The target is a helix-turn-helix transcriptional regulator from Sphingomonadales.

Target sequence: MNADWMRTIERAELREGGKLFLLWSDGTAAELEAPSAKGPVTLGEWGHSLEWADGTELGADSLWLETLTAIGRDDARQFLQWRLANGLSLARAADELGLSRRTVAYYSNGTRPVPKAILLACKGWDASHPKRKAA

Starting nanobody, numbered sequentially: DVQLQESGGGLVQAGGSLRLSCAASGSTSDIIIMGWWRQAPGKEREFVARIDPFNDTLLADSVKGRFTISIDSAENTLALQMNRLKPEDTAVYYCFAIGDGIYWGQGTQVTVSS

In silico complex, binder last:
């Protein structure tokens, strides 16, 4: 799944007021609510995660979803979250939705607005592919 | 895989201009974003600019109004036009591309003398 997802965290800084600043490899910057983890934060291997001194770890995928919300791109967050929750690669999501792989990449990356019709198609896909609830 | 090669760096006096180029080869049909980062000696890397194939751009505040980013999709060549250069723009400039992964060039040196 993450083999075709290569956006990485370039810099992370804890800031006043319990904020977490992130700078991404594509230049996107956002300020998120910091987790309740203790100690300083460092980048995990190759920018795929953040690690705190207390052992808390957050993955780049979840942080990117929060970033999309923080920068006002909830449409892209919904689309990407749908892909990740269903374990769909760019190619597989494209096949399932009848889109090009490139279009799915643009929606997942936040480069293009995600049309309402596409978001509805994702919900329709979920309805026809029910999955067992995880613990 | 994508290979990126930068060119166009050099020495220029403050107030001058340079045009950087970055040629992409390999699996270029998957590229969705190209852009530039820079790193001055002793400093962390700094985002400069990015562009997508629809010509939507993002430039760092420090270069807005002075730098222009463009892409020639027929030749898969990214360009950065740098005008009104300042000594603070001195850095190694790295081309990057995002597609099925993130790819980096080797960098080109830009030196702006006061």

All structures and binding changes here are computed predictions, not experimental observations.

## Design 1: R50L

R50, in the binder's CDR2, formed a salt bridge with target D26 and hydrogen-bonded to the D26 backbone and T28. R50L was predicted to make a far looser binder than the starting baseline. No reliable binding pose emerged, probably because leucine can supply neither the charge nor the hydrogen bonds.

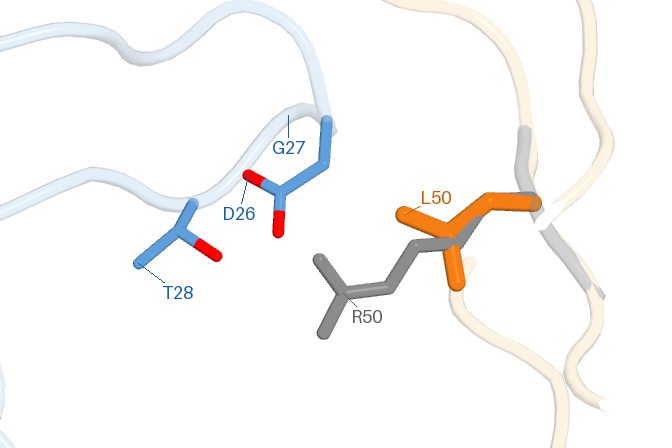
R50L overlaid on the baseline pose, with the old side chain gray, the new one orange, and target D26, G27 and T28 blue. The close-ups each come from a single predicted structure, whose polar contacts are dashed; some don't hold up in repeat predictions, and the text doesn't count them.

## Design 2: S29D, P53G

In CDR1, S29 made a backbone hydrogen bond to target R102, while P53 in CDR2 rested against target Y106. With both edits introduced, predicted binding improved, and this became the baseline. D29 only grazed R102, but G53 gained a backbone hydrogen bond to Y106. Removing proline's ring may have freed the backbone, though neither edit was tested alone.

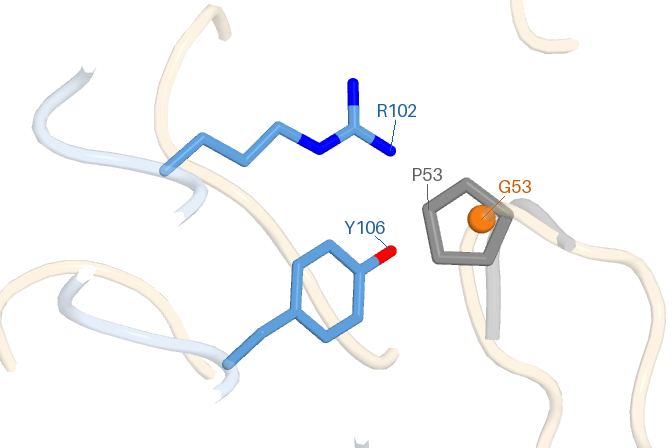
P53G beside target R102 and Y106.

## Design 3: D30N, G99A

Binder D30 formed a salt bridge with target R101, and G99 in CDR3 brushed target M6, L90 and A105. The double mutant was expected to bind about as well as the baseline and was not kept. N30 still lay against R101 and A99 made little contact, suggesting that this salt bridge was dispensable.

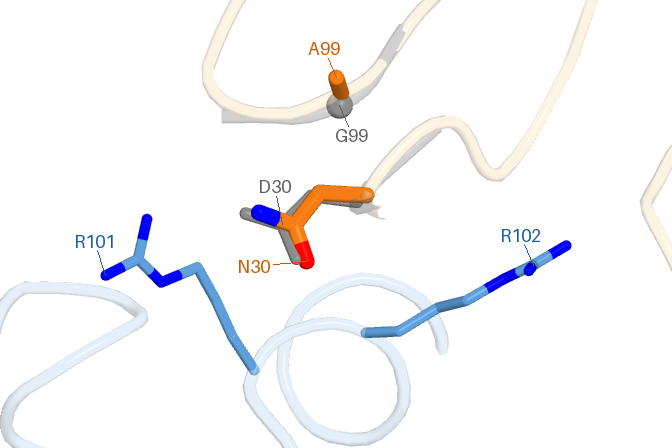
D30N and G99A with target R101 and R102.

## Design 4: I32V

I32 in CDR1 sat against the target's helical residues R102, A105, Y106 and N109. Following I32V, the modelled complex was about equally stable, so the baseline stood. Valine kept these contacts except R102, so a smaller branched hydrophobe apparently sufficed.

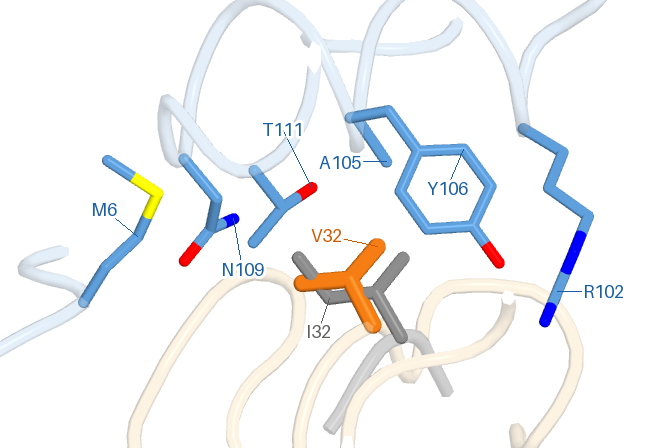
I32V with target R102, A105, Y106 and N109.

## Design 5: F96Y, I98V

In CDR3, F96 and I98 both leaned on target D26, and I98 also reached M6. Together, the edits likely made the binder far looser than the baseline. Y96 added a hydrogen bond to the D26 backbone, but V98 lost steady contact, and binder D56 lost a salt bridge to target R112. Valine may have been too short, or the new hydroxyl poorly accommodated.

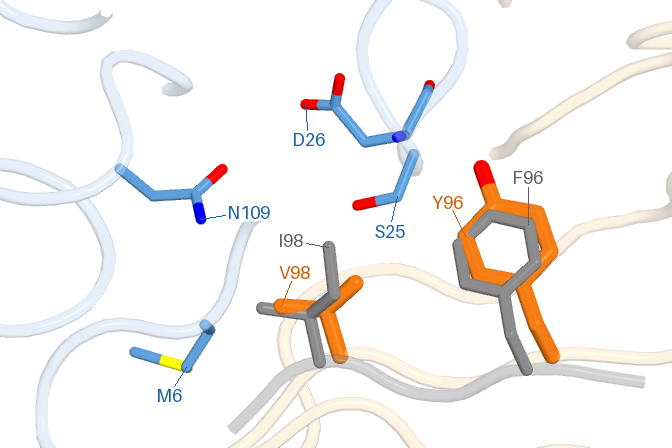
F96Y and I98V near target M6, S25 and D26.

## Design 6: F54L

F54 in CDR2 lay against target Y106 and R112. When F54L was introduced into the baseline, predicted binding weakened. Leucine retained only R112, suggesting that the broad aromatic ring was needed to reach the tyrosine too.

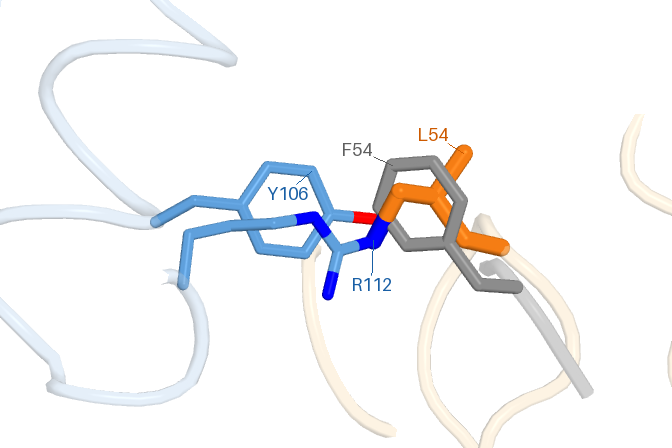
F54L with target Y106 and R112.

## Design 7: D29S, F54L, D100N

Binder D29 and D100 lightly touched target R102 and L90 respectively, while F54 spanned Y106 and R112. This mutant was expected to bind far less avidly than the baseline. S29 regained its backbone hydrogen bond, N100 skimmed target D4 and R101, and L54 again missed Y106. The drop exceeded that of F54L alone, perhaps because negative charges were removed near target arginines.

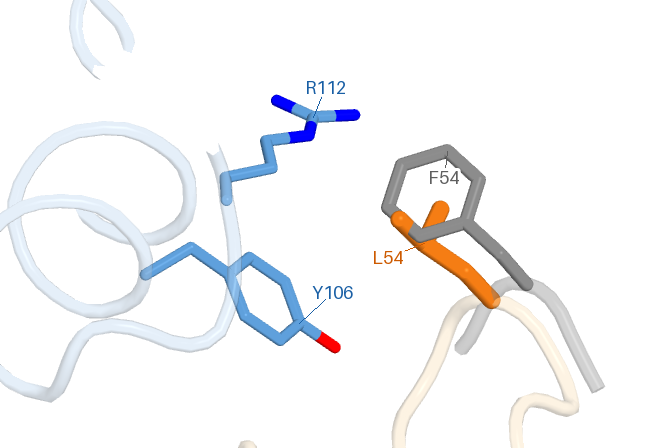
F54L beside target Y106 and R112.

## Design 8: I31L

I31 in CDR1 hydrogen-bonded to target R102 through its backbone. Following I31L, the complex was predicted to be about as stable as the baseline, which was retained. Leucine kept the bond, as expected for an interaction that does not use the side chain.

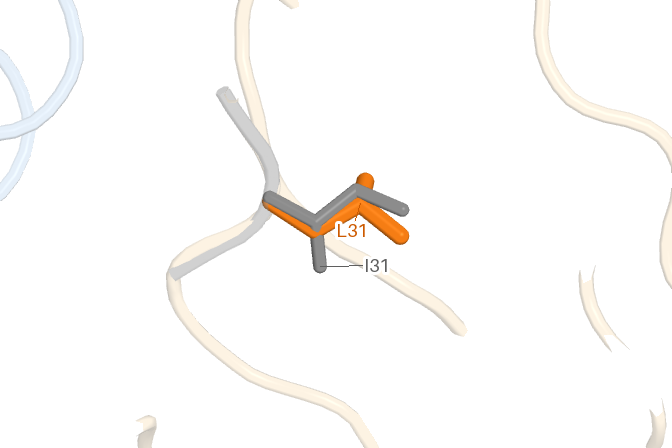
I31L, with no target residue close enough to draw.

## Design 9: I32K, D52H

Binder I32 rested on the target helix around Y106, and D52 in CDR2 touched target T111. The pair likely made the binder far looser than the baseline. The model could not place it convincingly. Lysine may have suited the hydrophobic contact poorly, and both edits made the binder less negative near target arginines.

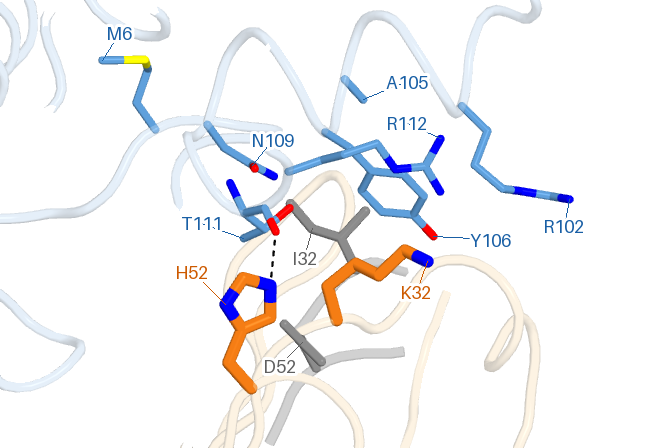
I32K and D52H near target R102, Y106, T111 and R112.

## Design 10: D30T, G53P

Binder D30 paired with target R101, and the G53 backbone bonded to target Y106. With these edits in the baseline, predicted binding weakened. T30 only grazed R101 and R102, while P53 traded the hydrogen bond for packing. This fitted a preference for glycine at 53, though threonine's poorer contact could also explain it.

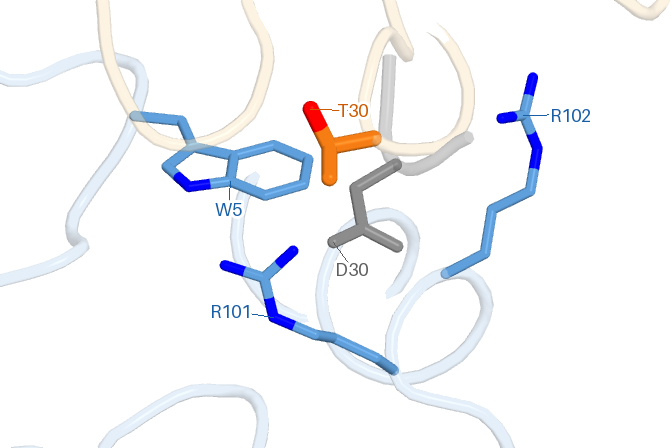
D30T with target W5, R101 and R102.

## Design 11: I32V, F96K, I102F

Binder I32 contacted the target's Y106 helix, F96 lay on target D26, and I102 in CDR3 shared a backbone hydrogen bond with target W5. The triple mutant was expected to bind far less avidly than the baseline. It had no dependable pose. Since I32V alone was neutral, losing the ring at 96 or adding bulk at 102 was the likelier cause.

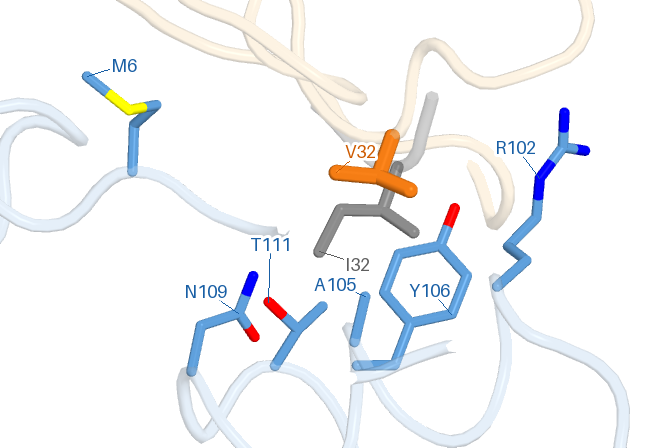
I32V near target A105, Y106 and N109.

## Design 12: G53S, I98Y, G101F

Binder G53 bonded to target Y106, I98 contacted M6 and D26, and G101 in CDR3 brushed W5 and M6. Following these edits, the modelled complex was far less stable than the baseline. S53 added hydrogen bonds to R102 and Y106, Y98 exchanged M6 for R7, and F101 found no steady partner. The aromatics may have fitted CDR3 poorly, but the contacts did not explain so large a loss.

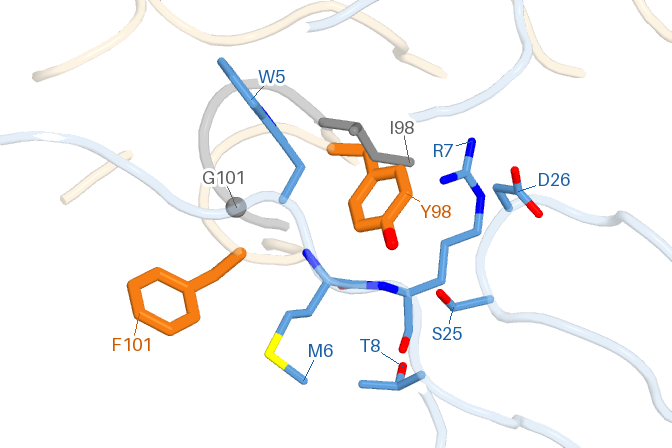
I98Y and G101F near target W5, M6, R7 and D26.

## Design 13: R50V, I98F, G99F

Binder R50 held target D26 and T28, I98 touched M6 and D26, and G99 made only glancing contacts. These edits likely made the binder far looser than the baseline. As with R50L, no trustworthy pose was found. Losing the arginine was plausibly enough, so the phenylalanines could not be judged.

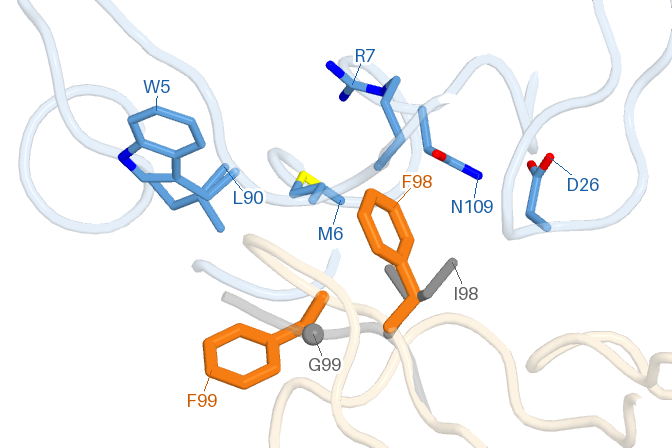
I98F and G99F overlaid on the baseline pose near target M6, D26 and L90.

## Design 14: I98K, G99W

Binder I98 lay against target M6 and D26, with G99 skimming M6, L90 and A105. When both edits were introduced, predicted binding fell far below the baseline. Yet K98 bonded to the M6 backbone, W99 met L90, and binder D100 gained salt bridges to target R7 and R83. Burying lysine or accommodating tryptophan may have cost more than these contacts returned.

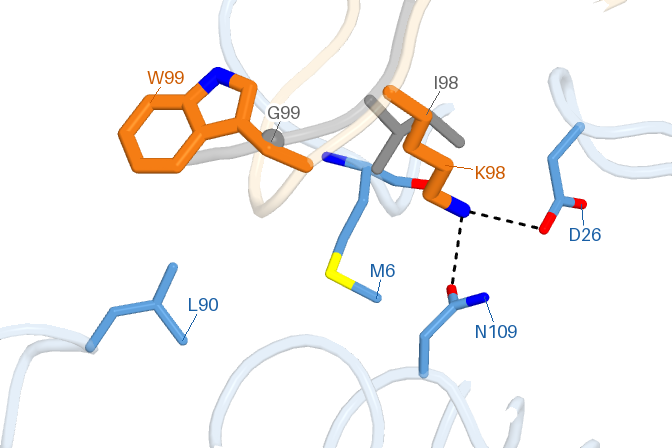
I98K and G99W with target M6, D26, L90 and N109.

## Design 15: I102L

Binder I102 shared a backbone hydrogen bond with target W5. The I102L mutant was expected to bind more avidly than the baseline, and replaced it. Leucine kept that bond and settled against target R7, T8 and S25. Branching farther from the backbone probably let it fit these loops better.

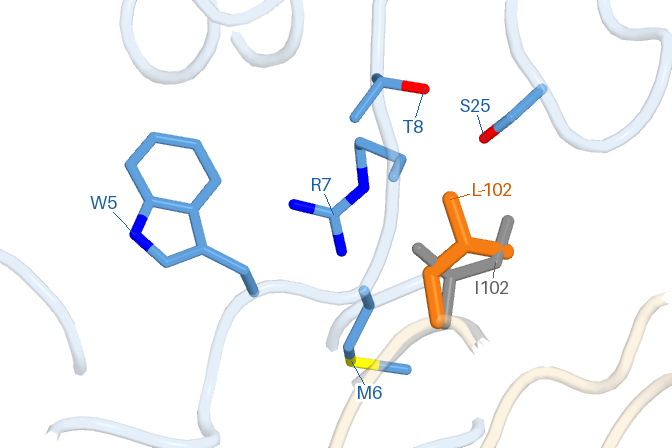
I102L with target W5, R7, T8 and S25.

## Design 16: I32V, N55G, G101L

Binder I32 contacted target A105, Y106 and N109, N55 in CDR2 had no steady partner, and G101 brushed W5 and M6. Following these edits, the modelled complex was more stable, making this the baseline. V32 kept its contacts, G55 remained unengaged, and L101 lay against target D4 and W5. That new packing plausibly helped, though it was not isolated. The G53 hydrogen bond disappeared, so it was apparently not essential.

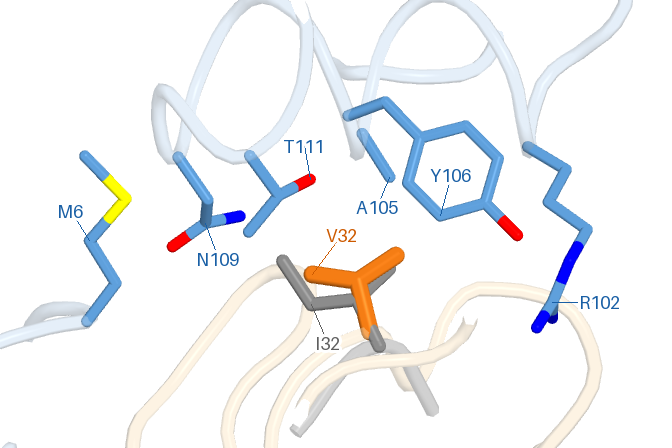
I32V with target A105, Y106 and N109.

## What the predictions favor

Design 16 was the best overall, carrying S29D, I32V, P53G, N55G, G101L and I102L, and was predicted to bind far better than the start.

Final sequence: DVQLQESGGGLVQAGGSLRLSCAASGSTDDIVIMGWWRQAPGKEREFVARIDGFGDTLLADSVKGRFTISIDSAENTLALQMNRLKPEDTAVYYCFAIGDLLYWGQGTQVTVSS

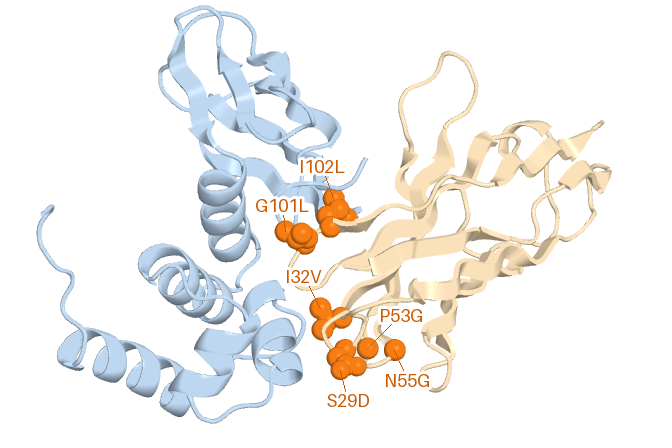
The final complex, with the target pale blue, the binder pale orange and changed side chains as orange spheres.

Around target D26, the predictions favored binder R50 for charge and hydrogen bonding, flanked by F96 and I98. Framework W37 and F47 packed nearby, while E44 and R45 paired with target R11 and E10, though none of these was varied.

Around target Y106, they favored aromatic F54, isoleucine or valine at binder position 32, and probably glycine at 53. Against the target's N-terminal loop, they favored leucine at binder position 102 and possibly 101. Binder position 30 tolerated asparagine, and 31 tolerated leucine.

The edits to avoid were hydrophobic replacements for R50 and loss of the F54 ring. On weaker evidence from combined edits, the predictions also disfavored lysine at binder positions 32, 96 or 98, and new aromatics at 98, 99, 101 or 102.